Designing a helical minibinder against a bacterial DUF4276 domain-containing protein

The surface covered by the binder ran across helices and loops of the target, a bacterial DUF4276 domain-containing protein. It offered an exposed aromatic ring with acidic side chains nearby, and a polar helical stretch bearing a lysine.

Target sequence: MRKFIRLNITAEGQTEEKFVKQALSNYLGAFNISTDVRSVLTSKDNRKHYRGGLVNYEKAKMDIITWLKEDNNSDARFTSMFDLYALPTDFPGFDDSKKINDPYKKVEFLELEFKKDINDFRFIPYIQLHEFEALLFTNPEKLNIEYFDYADSIKELKTIVERAGNPELINDNPETAPSKRIIKRIPEYNKIIGATIVSKIGIDILRASCKHFNNWISKLENL

Starting binder, 93 residues: SDDEEANARDRARIRFFRRARKRLEKVADLVKKLIMALAKFFRKNKGRLSPEERKEIKQLLAYLRKLFRAARRRVRVVQELIDEAEDRIRRRR

Folding the sequences together gives this model.
């Protein structure tokens, strides 16, 4: 029987928290891994965070370090789920990452610097390429569950991911970020509903299309 | 034990909520089918409809879309209740 692991996840916001609770928790349960999730954006200062992303790295780091100290058990492991889009400029390695053109090499560099800065063997860094909503592009047809009257819009979203080659390569510019592409075509789109739709796509399909996401899940499975 | 009794209660909740979700999904699907049928009728016949009839059909479509979204909202609420109960069971492991 596998050793029991308690995985503590620091998420960027409510969207990621919903995804952890609705999909990741059940999936990792098959590997004797339970999950708990805390969002950095749950503070009274959440209004400052409405423009997307973490306000600063210092806040996120303190939340992670506090949790590492609170849960000192040898069966505890820690990870993150933050978006690369609008990553704060005080993030470890931020300036050096600007020299890296390949998005996979860039995000892996930032994750390595993040891990070094946290400096705890129980911590597994993860930064999502480029936003959580990239995961919706693994199967845009699932948007029909909530947005069936946007069939033409959904066809356009399918074309976007086909042109990008995979969901993780949909770029992160303010006008072309995955979430912006969805909102432009489906004005009624809600990020929490998006998280529920991603959860219905299922982890196996997400992993098949998103190699950076897959690598993260593989690390978690092997805890 | 208290944990075994709590898990039994949560499993019963999950069974009930899954049945409720299935029924709510059927309601949402029926409303969706009505919207699609009415929209198709409107597209095929709008030239033969009076201005008053076109207005009434558009109003009915707007109402049905509102009803569809309400039904989907209830499905999502019930799903959250299922997820919370499943999470409680996992945490008691």
């Amino acid at each position: 029987m596998r050793k029991f692991i308690r995985l503590n996840i620091t998420a960027e916001g409510q969207t990621e928290e919903k995804f952890v609770k609705q999909a990741l928790s059940n999936y990792l349960g098959a590997f004797n891994i339970s999950t708990d999730v805390r969002s950095v954006l749950t503070s009274k200062d959440n209004r400052k965070h409405y423009r997307g992303g973490l306000v600063n790295y210092e806040k996120a780091k303190m939340d992670i370090i506090t949790w590492l100290k609170e849960d000192n058990n040898s069966d505890a492991r820690f990870t993150s789920m933050f978006d690369l889009y609008a990553l704060p400029t005080d993030f470890p390695g931020f300036d050096d990452s600007k020299k890296i053109n390949d998005p996979y090499k860039k995000v892996e560099f930032l994750e390595l610097e993040f891990k070094k800065d946290i400096n705890d063997f129980r911590f597994i860094p993860y930064i999502q390429l480029h936003e959580f909503e990239a995961l919706l592009f693994t199967n845009p047809e699932k948007l029909n569950i909530e947005y069936f009257d946007y069939a033409d819009s959904i066809k356009e979203l399918k074309t976007i991911v086909e042109r990008a080659g995979n969901p993780e390569l949909i770029n992160d510019n303010p006008e072309t970020a995955p979430s912006k592409r969805i909102i432009k075509r489906i004005p009624e789109y809600n990020k929490i509903i998006g998280a529920t739709i991603v959860s219905k796509i299922g982890i196996d399909i997400l992993r098949a299309s998103c190699k950076h996401f897959n690598n993260w899940i593989s690390k978690l499975e092997n805890l | 034990s208290d944990d075994e009794e709590a898990n039994a209660r949560d499993r019963a909740r999950i069974r009930f909520f899954r049945r409720a979700r299935k029924r709510l999904e059927k309601v949402a699907d029926l409303v969706k089918k009505l919207i699609m049928a009415l929209a198709k009728f409107f597209r095929k016949n709008k030239g033969r409809l009076s201005p008053e009839e076109r207005k009434e059909i558009k109003q009915l479509l707007a109402y049905l879309r509102k009803l569809f979204r309400a039904a989907r909202r209830r499905v999502r609420v019930v799903q959250e209740l299922i997820d919370e109960a499943e999470d409680r069971i996992r945490r008691r492991r």

Binder helix 1 met target F148 through K32 and I35. On helix 2, F68 also lay against that ring, while R65, R69, R72 and R76 paired with the target's acidic E146, D149 and E188. Further along, binder E80 paired with target K18, and R90 hydrogen-bonded to target S25 and N26.

All structures were computed, as was every verdict on whether binding rose, fell or held; nothing was measured. Each step made substitutions in the reference, the leading design at that point, which was replaced only when a variant improved on it.

Step 1, K32→R + F68→Y, was expected to reduce affinity greatly. Both original residues had rested against target F148, and the variant had no reliable bound arrangement. Arginine keeps lysine's charge, whereas tyrosine adds a hydroxyl that may be awkward to bury, but this step could not separate the two.

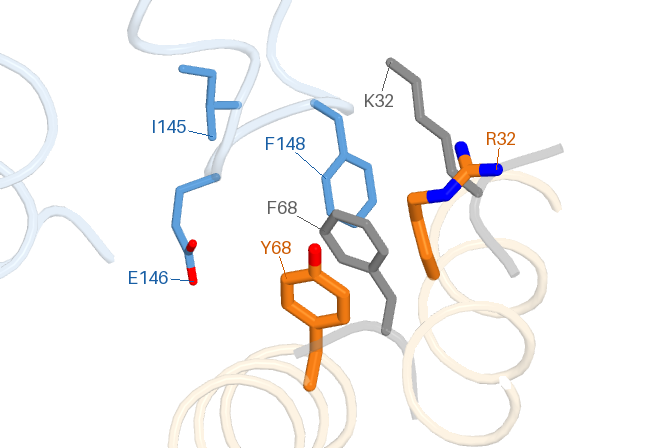
F68→Y and K32→R near target I145, E146 and F148, with old side chains gray, new ones orange and target residues blue. Here and below, any dashes link polar atoms that lie close in one sampled model; a bond that most other predictions lack is treated as absent in the text.

In step 2, Q79→E was predicted to give tighter binding. On helix 2, the glutamine had only grazed target Q22, while the glutamate formed a salt bridge with target K200. Adding a complementary charge at almost the same size probably explained the gain. This variant became the reference.

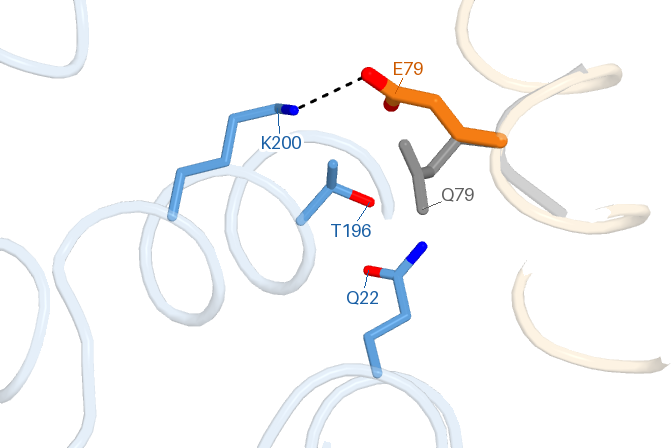
Q79→E with target Q22, T196 and K200.

Step 3 made R72→A + E80→P, and the result was expected to be a far weaker binder. No dependable complex emerged. The substitutions removed the side chains that had formed salt bridges with target E146 and K18, respectively, and proline could also have kinked helix 2.

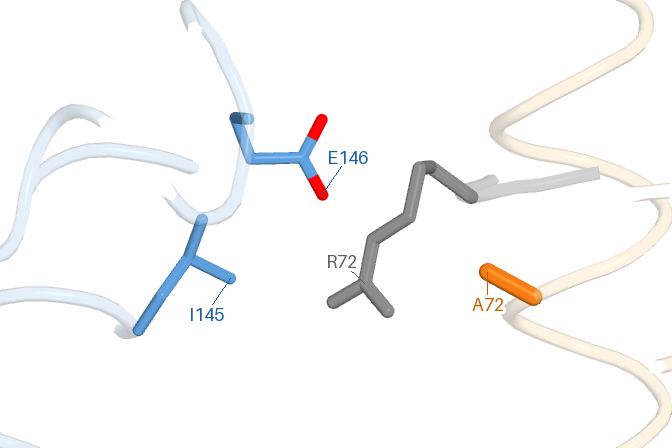
R72→A with target I145 and E146.

F68→T, in step 4, was expected to reduce affinity sharply. The phenylalanine had lain against target F148, and without it the binder could not be placed with confidence. Threonine is short, polar and ill suited to helices, so it probably could not replace a broad nonpolar ring.

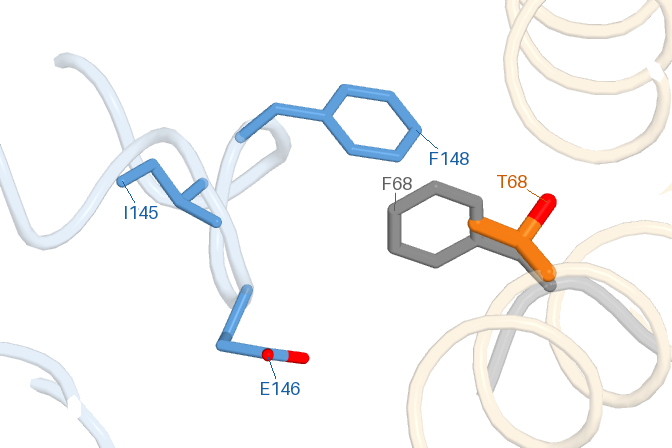
F68→T, overlaid on the reference pose, with target I145, E146 and F148.

With K32→L + R76→K in step 5, the binder was predicted to bind much more weakly. K32 had touched target F148, and R76 had lain against target I193 while pairing with E146. Lysine keeps the charge but lacks arginine's reach and flat tip, and leucine is shorter than lysine and uncharged. Either could have left the binding mode unresolved.

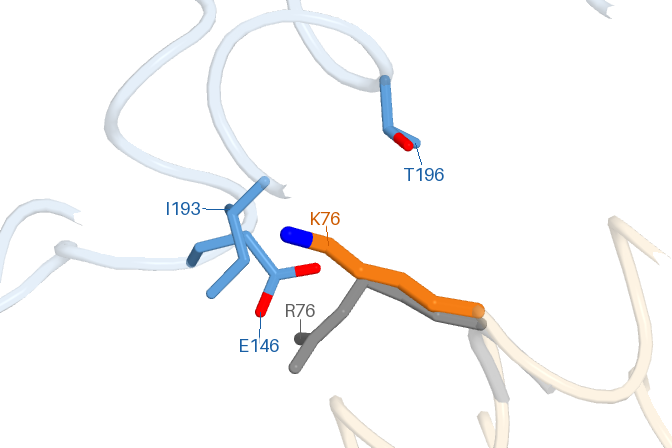
R76→K, overlaid on the reference pose, with target E146, I193 and T196.

Step 6, F68→Y + R76→E, was expected to produce a much weaker binder. Again no trustworthy complex was found. Glutamate put a negative charge where arginine had paired with target E146, making repulsion plausible, though the tyrosine facing target F148 may have contributed.

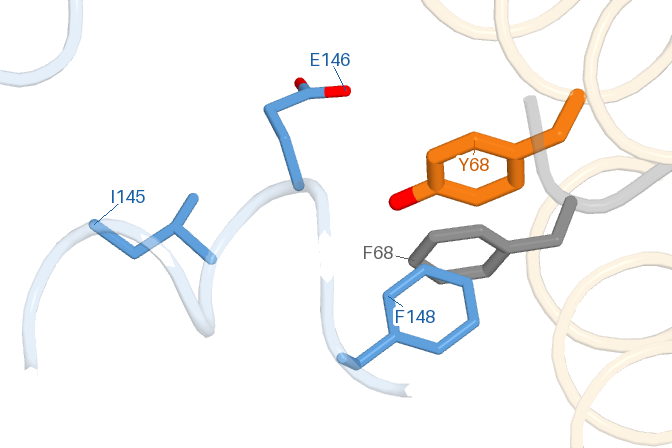
F68→Y with target I145, E146 and F148.

Step 7 combined R69→H + E79→Q + R90→Q and was expected to reduce affinity severely. These helix 2 residues had made salt bridges with target E188 and K200 and hydrogen bonds to target S25 and N26. The variant lacked a credible placement, perhaps because largely neutral replacements weakened widely spaced attachments at once.

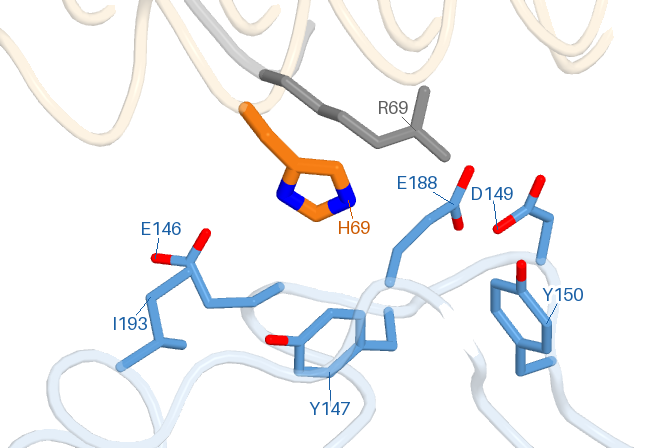
R69→H with target E146, Y147, D149, Y150, E188 and I193.

In step 8, K32→R + I35→V + M36→Q was expected to enhance affinity. On helix 1, R32 and V35 kept their predecessors' contact with target F148, and Q36 settled against the ring that methionine had only brushed. Binder R65 moved snugly against target D149, while R69 lost its salt bridge with target E188. A closer fit around the ring may have helped, though no single substitution could be credited. All three were carried forward, and the tolerance of R32 cast suspicion on the tyrosine in step 1.

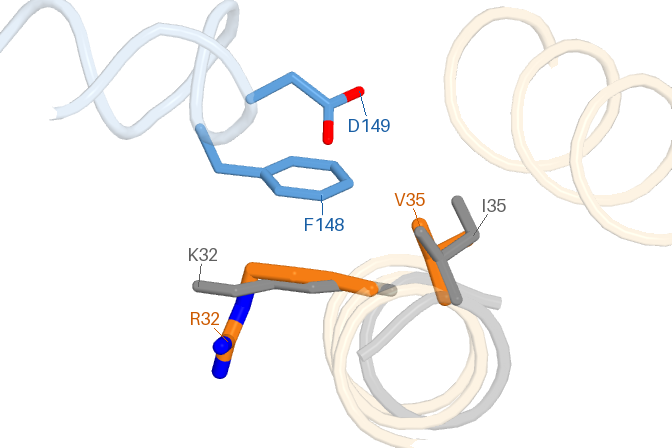
I35→V and K32→R with target F148 and D149.

The step 9 variant, R65→A + F68→D + E80→D, was predicted to bind far more weakly. It had no convincing bound structure. Alanine could not keep the salt bridge with target D149, and D68 put an acid where a ring had met target F148. Both seemed more disruptive than shortening the acid paired with target K18.

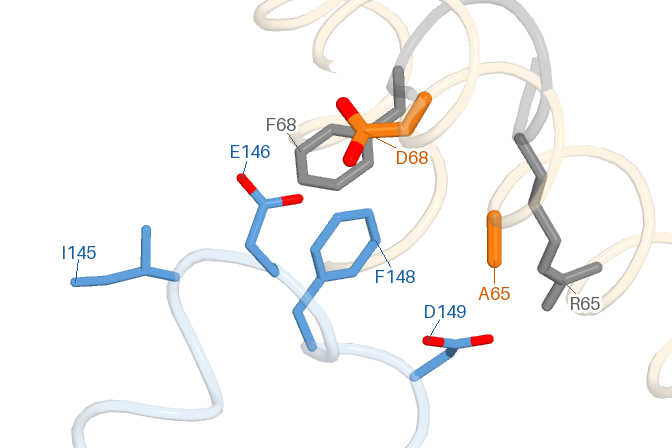
F68→D and R65→A with target I145, E146, F148 and D149.

For step 10, R76→Y + E80→F, a large reduction in affinity was expected. The old residues had formed salt bridges with target E146 and K18, and the variant's position on the target was uncertain. Aromatic bulk apparently could not stand in for the paired charges.

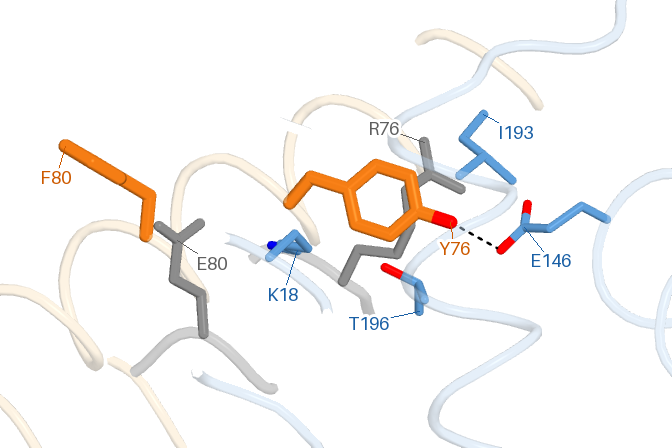
R76→Y and E80→F with target K18, E146, I193 and T196.

Step 11 introduced R65→I + R76→G + D83→E, giving what was expected to be a far weaker binder. The binder shifted on the target. I65 still touched target D149 but could not form a salt bridge, and G76 lost hold of target E146 and I193. Residue 83 traded a hydrogen bond to target Q22 for a salt bridge with K18, while binder E79 and E80 lost their salt bridges. New links from binder R69 to target D149 and E188 evidently did not compensate.

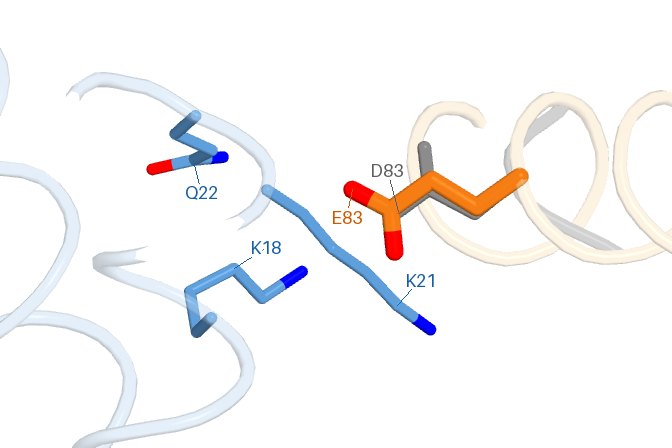
D83→E, with the earlier binder laid onto the new pose, beside target K18, K21 and Q22.

R32→L + R69→H + R91→N, in step 12, was predicted to bind much more weakly. No reliable complex was obtained. R69 and R91 had only skimmed target E188 and D36, so losing R32 against target F148 was the likeliest cause, though this was not isolated.

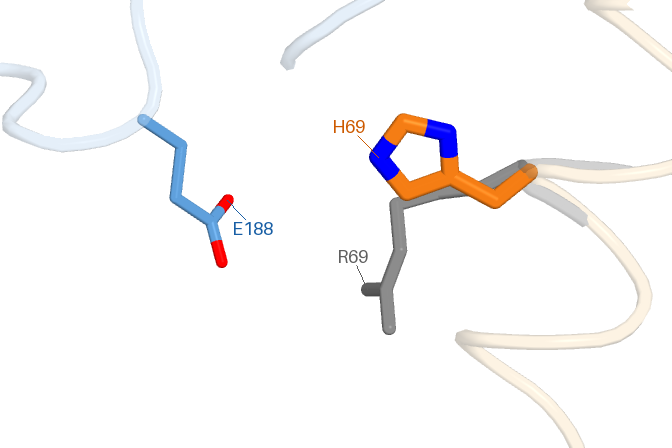
R69→H, overlaid on the reference pose, with target E188.

Step 13 made R32→F alone and was expected to reduce affinity greatly. Arginine had rested against target F148, yet placing another ring there left the binding mode undefined. As lysine and arginine were both accommodated, the position probably needed a long, flexible cation, which can interact favorably with an aromatic face.

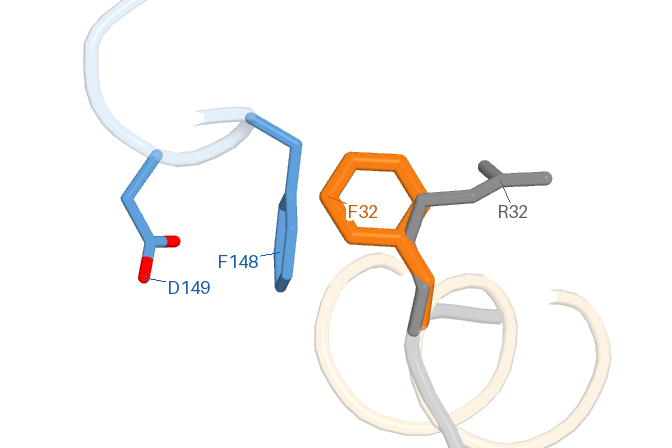
R32→F, overlaid on the reference pose, with target F148 and D149.

In step 14, V35→Y + E79→D was expected to yield a weaker binder. Tyrosine still touched target F148, but the shorter aspartate scarcely reached target K200 and the salt bridge was lost. Binder R21 also came near that like-charged lysine. These changes may have outweighed a new salt bridge from binder R65 to target E188, although the bulkier tyrosine could have shared the blame.

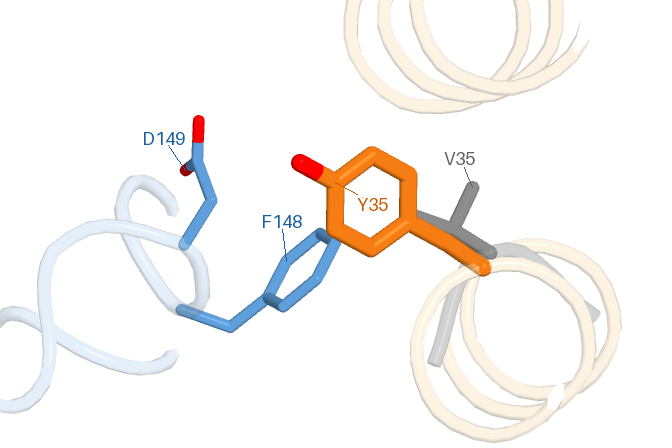
V35→Y with target F148 and D149.

Step 15, E80→D + D83→A, was predicted to bind more tightly. D80 kept the salt bridge with target K18 and took over the hydrogen bond to target Q22 from residue 83, whose alanine only lightly touched target K21 and Q22. Binder F68 also gained contact with target E146. One acid now served both partners, and helix-favoring alanine may have eased the crowding of negative charges. The pair entered the reference together.

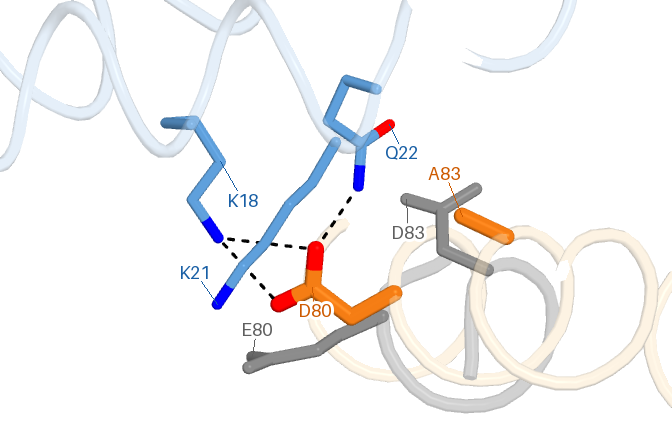
E80→D and D83→A with target K18, K21 and Q22.

E84→D, in step 16, was expected to leave affinity essentially unchanged. Neither acid made a lasting contact with the target from this helix 2 position, which probably explained the indifference. The reference kept E84.

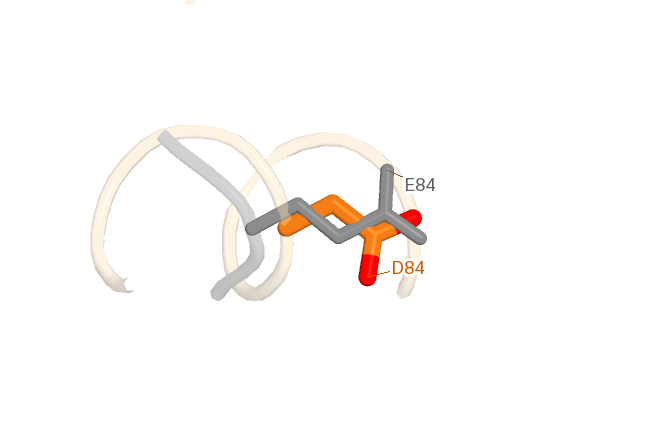
E84→D, with no target residue close enough to be drawn.

With R72→A alone, step 17 was expected to give a far weaker binder. R72 had lain against target E146 and formed a salt bridge with it, and the alanine variant could not be placed reliably. That attraction apparently mattered more than any repulsion from nearby target K200, and its loss could have sufficed to explain step 3.

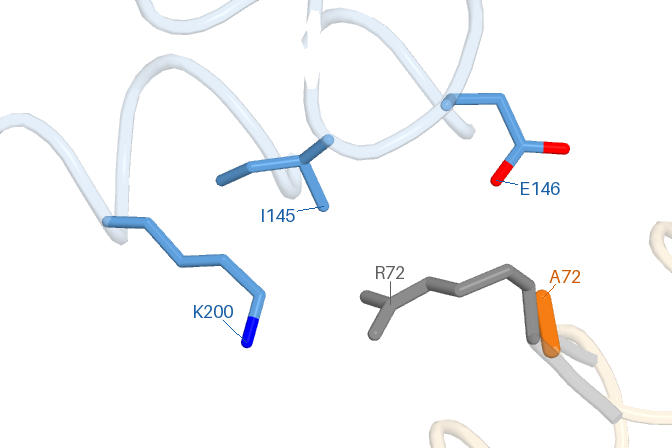
R72→A with target I145, E146 and K200.

The best design overall came from step 15 and carried K32→R + I35→V + M36→Q + Q79→E + E80→D + D83→A. It was predicted to bind far more tightly than the starting design, with a confidently modelled interface.

Final sequence: SDDEEANARDRARIRFFRRARKRLEKVADLVRKLVQALAKFFRKNKGRLSPEERKEIKQLLAYLRKLFRAARRRVRVVEDLIAEAEDRIRRRR

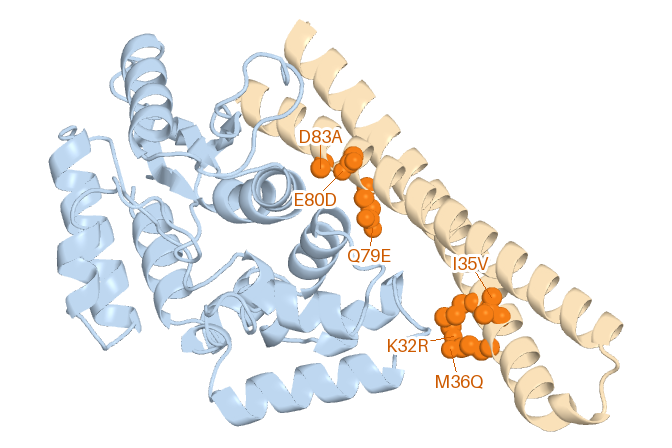
The final complex, with the target pale blue, the binder pale orange and side chains differing from the start as orange spheres.

The predictions favored surrounding target F148 with a long cation at binder position 32, phenylalanine at 68, and the modestly sized V35 and Q36. They favored arginines at 65, 72 and 76 facing target D149 and E146, with R76 also covering target I193 and T196. Beyond these, they favored acids matched to the target's lysines: glutamate at 79 to reach K200, and aspartate at 80, alongside A83, for K18 and Q22. Binder E86, R90 and R91 completed the interface with hydrogen bonds to target N26 and the T35 backbone, though none was tested alone.

The clearest things to avoid were phenylalanine at 32, threonine at 68 and alanine at 72, each sharply unfavorable by itself in the predictions. Leucine at 32, tyrosine or aspartate at 68, a shorter acid at 79, and every replacement tried at 65 or 76 were also disfavored, but only in combination with other substitutions.